# Editing a nanobody against a CRM domain-containing protein

The target, a CRM domain-containing protein from Pseudomonadota: MPLSKKQIKFLRAKCHDLKAVIMLGQKGLTEEVLNELEIALTHHELVKIKLSVDDRDERKKMIVKICEKSQSKEVQSIGKTLSVYRVNPDKAIIEIPKG

The starting nanobody: QVQLQESGGGLVQAGGSLRLSCAASGNLDDFIIMGWYRQAPGKERELVASIIGERRLLYADSVKGRFTISRDNAKNTVYLQMNSLKPEDTAVYYCAALLKSLIPPSWQLLRSSYYWGQGTQVTVSS

Backbone model:
Amino acid sequence: MPLSKKQIKFLRAKCHDLKAVIMLGQKGLTEEVLNELEIALTHHELVKIKLSVDDRDERKKMIVKICEKSQSKEVQSIGKTLSVYRVNPDKAIIEIPKG
Amino acid sequence: QVQLQESGGGLVQAGGSLRLSCAASGNLDDFIIMGWYRQAPGKERELVASIIGERRLLYADSVKGRFTISRDNAKNTVYLQMNSLKPEDTAVYYCAALLKSLIPPSWQLLRSSYYWGQGTQVTVSS
Repeated sequence: MPLSKKQIKFLRAKCHDLKAVIMLGQKGLTEEVLNELEIALTHHELVKIKLSVDDRDERKKMIVKICEKSQSKEVQSIGKTLSVYRVNPDKAIIEIPKG
Repeated sequence: QVQLQESGGGLVQAGGSLRLSCAASGNLDDFIIMGWYRQAPGKERELVASIIGERRLLYADSVKGRFTISRDNAKNTVYLQMNSLKPEDTAVYYCAALLKSLIPPSWQLLRSSYYWGQGTQVTVSS
């Protein structure tokens, strides 16, 4: 289910306190980076990723790839920083609003 | 303070199977991740498979469909079932784990904070 506008607005407010946690290096979304992202999403649900991709079109493609591979939802993309969200159904931490 | 002990390695012909075990000193519920890495001669250590949290599984593309990671909480042990083995799977296999208590509030890459086993050799002959 896609995030509603209300849910995105709520999550974007929480992004204010996040620090860049995952760094995508020159090799992009490697299996080791994806493993790190899985840990971060499982533990925090809302994660900030710094994208070391200078080309805007390549960066947009990388954002799509990240969300597809991690089964997460884009919350915010500002410059080279992407925030994504994925609920942990076993231990939900963030109480997102309904609908 | 955490000790990981691998077992189950050995020599096997291509197409064969092996089951690796990793016994942990402590409760598996204390780890956010447990998994397997491997290192072939002259290559960097690479991720093979991991269990993240309660149910997230991640496999390297090179082993999908052939390897299965699982856990037995009663025995504090993680397993790697390796089927349809290829000579390219020849490597030292390392068990790895990261404690939940070592995850900082501000997430950072903490590979140096992983606990590692001593490794077990897997050799796949043609």

The site centers on a helical stretch of the target, where acidic E31, E32, E36 and E38 lie among polar N35, T42 and H43 and hydrophobic L34 and I39. Target loops add V21, Q71, R86, P89 and D90. Numbering runs sequentially along each chain, not by an antibody scheme.

All structures and outcomes here are model predictions, not experimental results. Each mutant is made from and compared with the working design, the best so far.

## L58N

Problem: Binder L58 in CDR2 rests against target L34 and N35. What happens with asparagine there?

Solution: The mutant is predicted to bind much more weakly, and it has no reliable pose. Asparagine is close to leucine in size but polar, so it probably makes a poor partner for target L34.

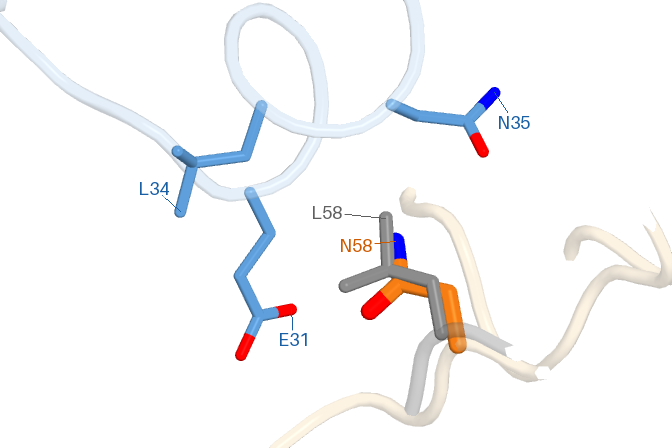
L58N beside target E31, L34 and N35, with the old side chain gray, the new one orange and target residues blue. In every panel, a dashed line is a polar contact in that particular model; the text counts only contacts that most of the models share.

## L109Y

Problem: Binder L109 in CDR3 makes no lasting target contact. Does a tyrosine matter?

Solution: Tighter binding is predicted, and L109Y enters the working design. The tyrosine makes no lasting contact either, though binder L47 now meets target E31 and binder R55 meets target P89. The effect may be indirect, since contacts at the edited position do not explain it.

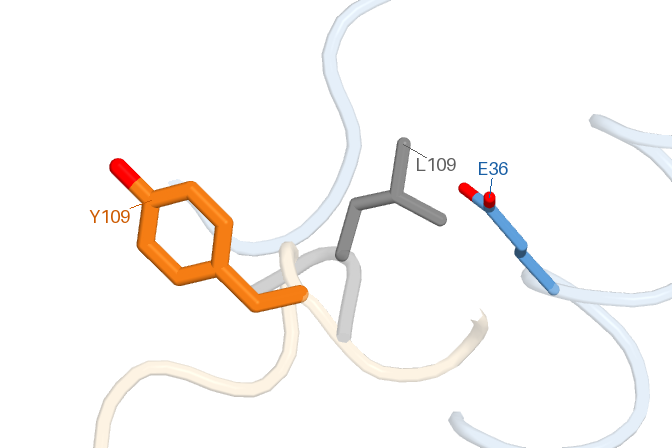
L109Y with target E36.

## I32V+I103L+R111K

Problem: What do three conservative edits across CDR1 and CDR3 add up to?

Solution: Together they are predicted to bind far more weakly. Binder V32 keeps target I39 but trades target T42 for H43, which binder L103 still touches. Binder K111 lies against target E32 without arginine's salt bridge. Binder I52 also loses target T42, and binder R55 loses target P89. Small losses may accumulate, but no single edit can be blamed.

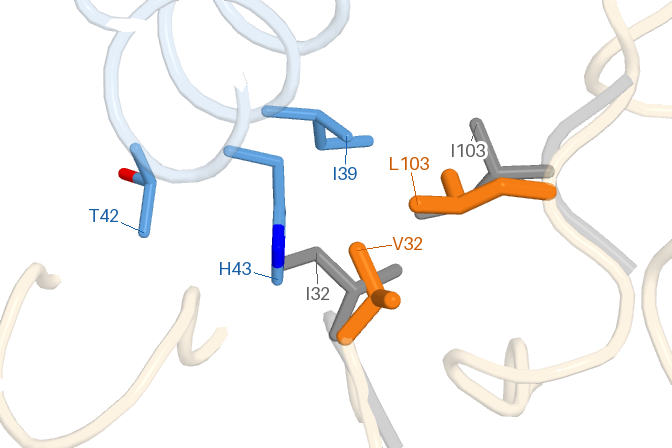
I32V+I103L with target I39, T42 and H43.

## I103Q+Q108F+R111K

Problem: How does CDR3 respond to a polar residue at 103, an aromatic at 108 and lysine at 111?

Solution: Predicted binding is much weaker, with no dependable placement. The edits alter the partners of target H43 and E32, while binder Q108 had no steady contact to lose. Their effects cannot be separated.

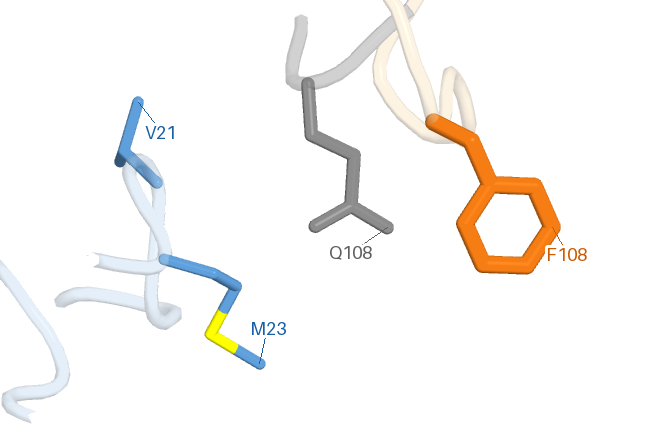
Q108F laid onto the earlier design's pose, with target V21 and M23.

## Y114T

Problem: Binder Y114 in CDR3 hydrogen-bonds to target N35. Can threonine, which also has a hydroxyl, take its place?

Solution: This mutant is predicted to bind far more weakly, and its pose is uncertain. The much shorter threonine probably cannot carry its hydroxyl as far as target N35.

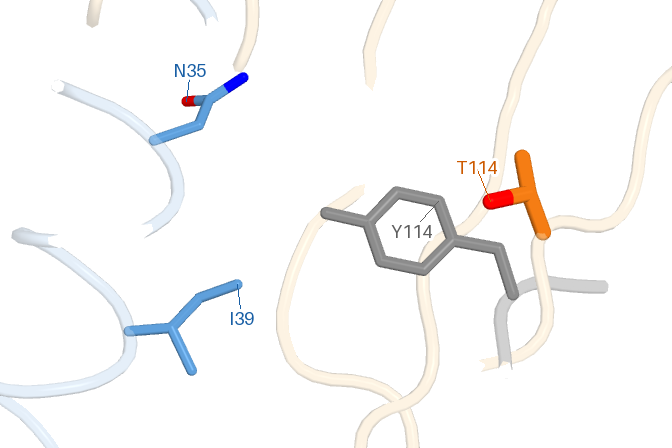
Y114T with target N35 and I39.

## I32V+S50Y+R111K

Problem: What follows when CDR2 gains a tyrosine at 50, alongside valine at 32 and lysine at 111?

Solution: Much weaker binding is predicted, and no clear pose emerges. The small binder S50 hydrogen-bonds to target N35, so a ring might crowd that spot. However, the other two edits also appeared in an earlier weakened mutant.

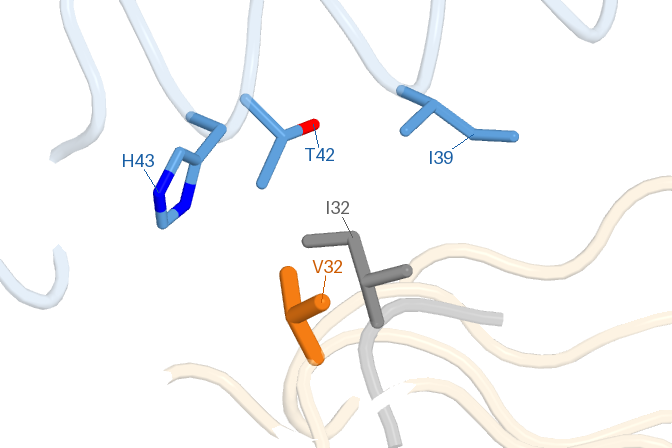
I32V with target I39, T42 and H43.

## R56Y+L58G+R111V

Problem: What if two binder arginines become neutral and L58 becomes glycine?

Solution: The combination is predicted to bind far more weakly and cannot be placed reliably. It removes the charges that pair with target E38 and E32, along with the side chain covering target L34. Any of these could matter.

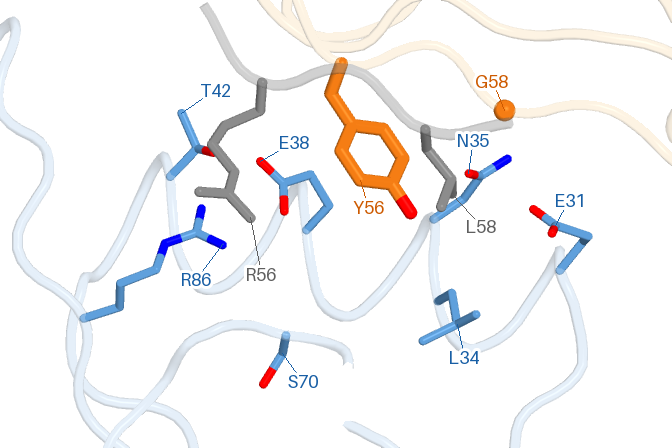
R56Y+L58G with target residues including L34, N35, E38 and R86.

## L58I

Problem: Is leucine's isomer interchangeable with it at binder position 58?

Solution: The isoleucine mutant is predicted to bind more weakly. It keeps target L34 and N35 and adds E38, while binder W107 gains target A20, so lost contacts are not the explanation. Branching closer to the backbone may fit less comfortably.

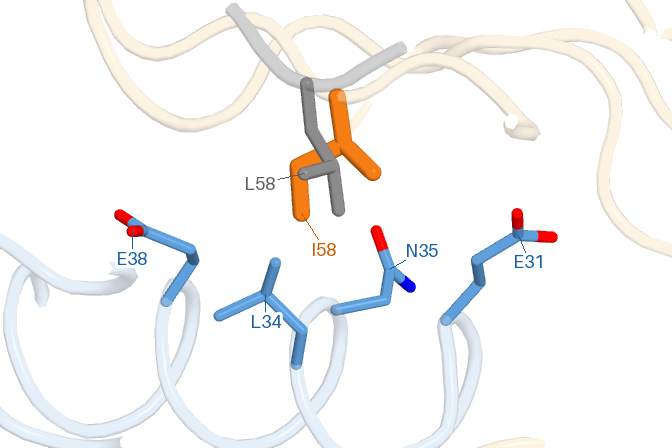
L58I with target E31, L34, N35 and E38.

## L98V+I103L+R111L

Problem: How do three aliphatic replacements in CDR3 fare?

Solution: The prediction is much weaker binding, without a trustworthy pose. Leucine at 111 cannot form a salt bridge to target E32, which is one plausible cause. Yet the partner of target H43 changes too, and binder L98, though without steady target contact, might support the loop.

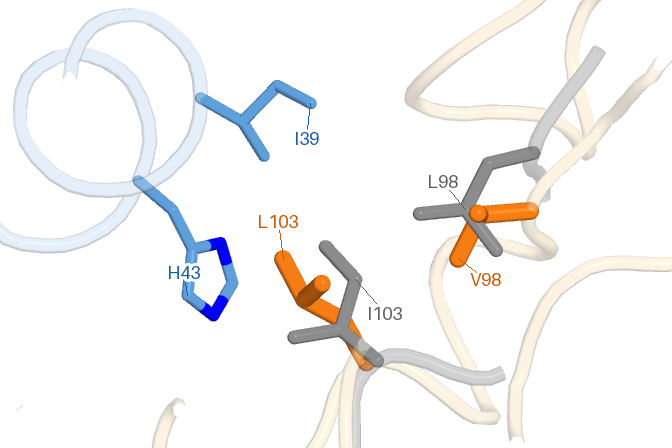
L98V+I103L with target I39 and H43.

## R56Y

Problem: Binder R56 in CDR2 forms a salt bridge with target E38 and a hydrogen bond with target Q71, but lies against the like-charged target R86. What does tyrosine alone do?

Solution: It is predicted to bind far more weakly, leaving the pose unresolved. Arginine's favorable polar interactions apparently outweigh any repulsion from target R86.

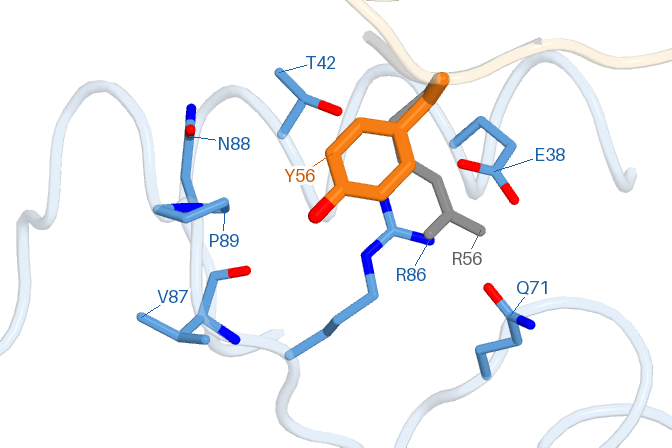
R56Y laid onto the earlier design's pose, with target residues including E38, Q71 and R86.

## W107M

Problem: Binder W107 in CDR3 contacts target V21, I22, A40 and H44. What does a slimmer, flexible methionine change?

Solution: The mutant is predicted to bind more tightly and becomes the working design. Binder M107 touches target I22 and E36, and its backbone hydrogen-bonds to that of target V21, although binder L47 loses target E31. Removing the bulky ring may let the backbones approach.

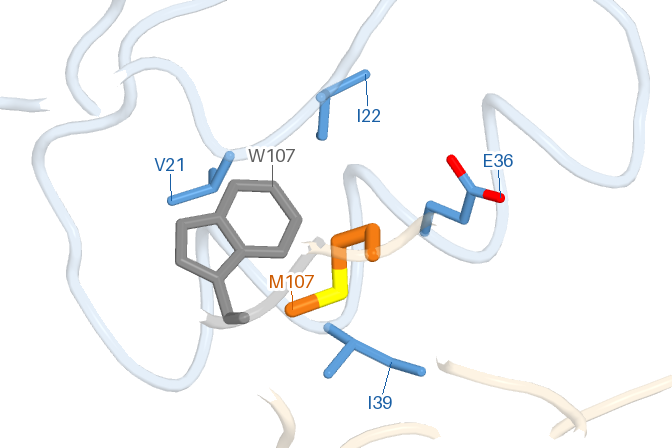
W107M with target V21, I22, E36 and I39, the old binder laid onto the new pose.

## E54K

Problem: Binder E54 in CDR2 sits against target D90. What does reversing its charge do?

Solution: Predicted binding is about unchanged, and the edit is not kept. Lysine touches target D90 as glutamate did, with no salt bridge. Neighboring opposite charges do not guarantee a gain.

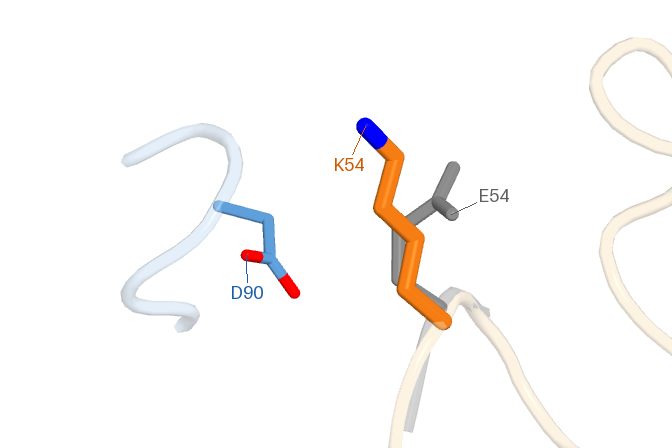
E54K with target D90.

## I103V

Problem: Does trimming one carbon from binder I103 make a difference?

Solution: The mutant is predicted to bind about as tightly, so the working design stays. Valine still reaches target H43, which binder I32 now also touches. This modest shortening seems tolerated.

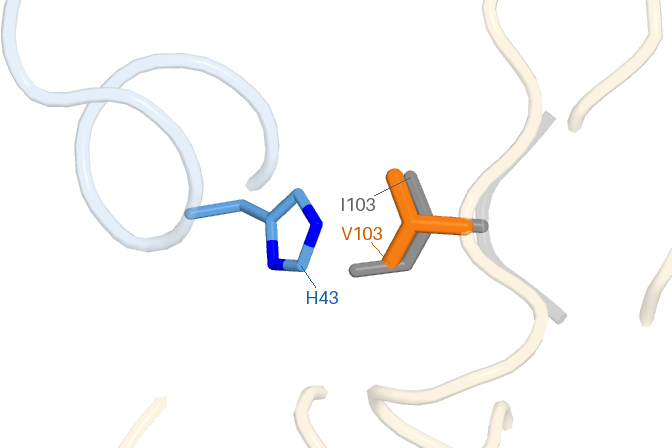
I103V with target H43.

## L58T

Problem: How does the smaller, partly polar threonine serve at binder position 58?

Solution: Binding is predicted to be much weaker. Threonine loses target L34 and only grazes N35, although binder R56 gains packing against target E38. Together with asparagine and isoleucine, this suggests that both leucine's hydrophobicity and its shape count.

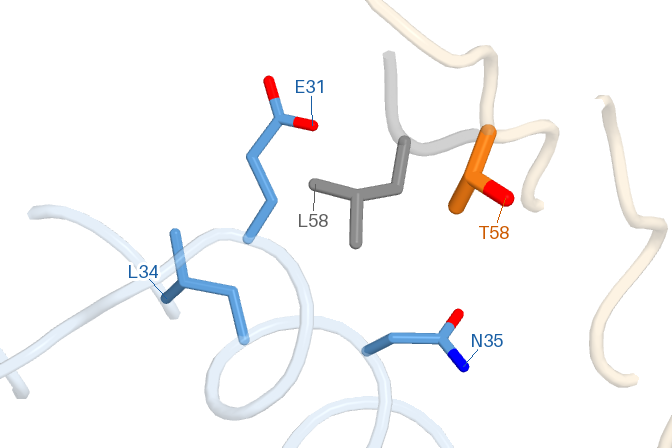
L58T with target E31, L34 and N35.

## S50N+L110F+R111L

Problem: What comes of enlarging binder residues 50 and 110 while making 111 hydrophobic?

Solution: This mutant is predicted to bind far more weakly. Binder N50 keeps the hydrogen bond to target N35, and F110 holds target I39 but loses target E36. Target E32 loses both its contact with binder residue 111 and its hydrogen bond from framework Y37. Leaving these acidic residues less engaged may be the cost, though no edit is isolated.

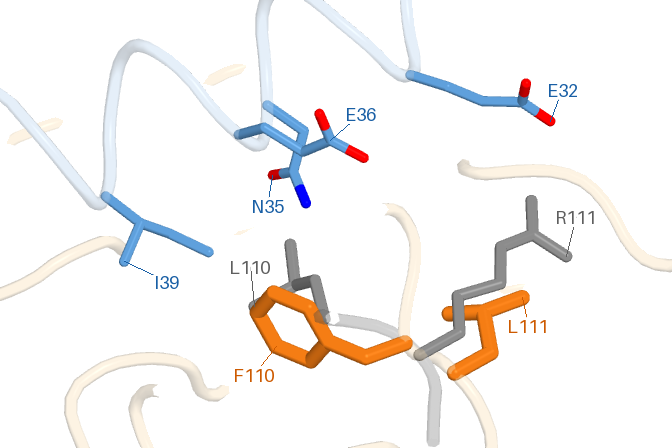
L110F+R111L with target E32, N35, E36 and I39.

## I52K

Problem: Binder I52 in CDR2 lies against target E38, I39 and T42. Does lysine suit this mixed patch?

Solution: Far weaker binding is predicted, with no settled pose. Despite the nearby acid, the position probably needs compact hydrophobic packing, and burying a charge is costly.

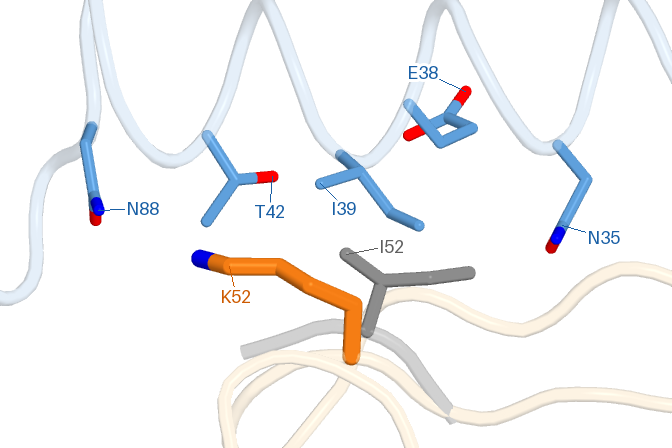
I52K laid onto the earlier design's pose, with target residues including E38, I39 and T42.

## I33F+E54K+S106N

Problem: What results from phenylalanine in CDR1, lysine in CDR2 and asparagine in CDR3 together?

Solution: The mutant is predicted to bind more tightly, and all three edits are kept. Binder F33 retains target I39 and adds N35. Binder K54 still touches target D90, and N106 brushes target V21 as serine did. Binder M107 loses its backbone hydrogen bond and its contacts with target I22 and E36. E54K alone changed little, and the ring's wider coverage is a plausible benefit, but credit cannot be assigned.

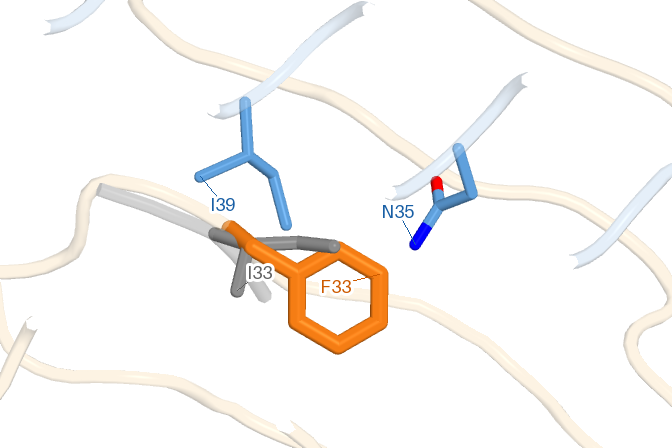
I33F with target N35 and I39.

## I33F+E54K+S106N+W107M+L109Y

The best design carries these five edits and is predicted to bind much more tightly than the start: QVQLQESGGGLVQAGGSLRLSCAASGNLDDFIFMGWYRQAPGKERELVASIIGKRRLLYADSVKGRFTISRDNAKNTVYLQMNSLKPEDTAVYYCAALLKSLIPPNMQYLRSSYYWGQGTQVTVSS

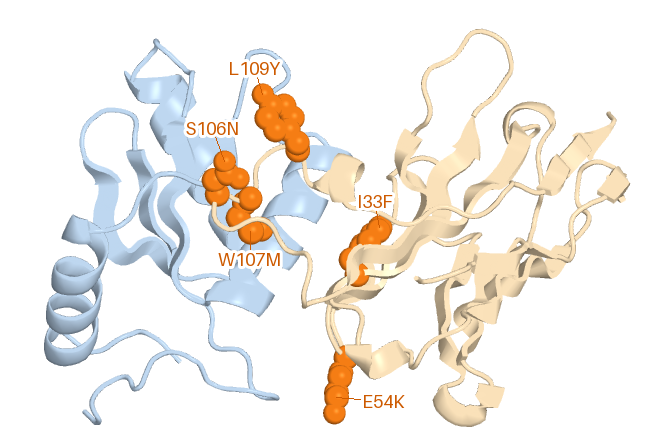
The final complex, target pale blue and binder pale orange, with side chains that differ from the start as orange spheres.

## What this target wants

The predictions favor hydrophobic cover over the target helix. Binder I32, F33, I52, M107 and L110 surround target I39, and binder L58 covers target L34. Leucine is preferred at 58 and methionine over tryptophan at 107, while isoleucine or valine serves at 103. Tyrosine is favored at 109 despite having no steady contact.

Around that core, they favor polar side chains with suitable reach. Binder S50 and Y114 hydrogen-bond to target N35, and binder R55, R56 and R111 pair with target D90, E38 and E32, respectively. Every mutant replacing R111 is predicted to bind much more weakly, though each carries other edits.

The predictions argue against polar or β-branched residues at binder position 58, lysine at 52, tyrosine at 56 and a short side chain at 114.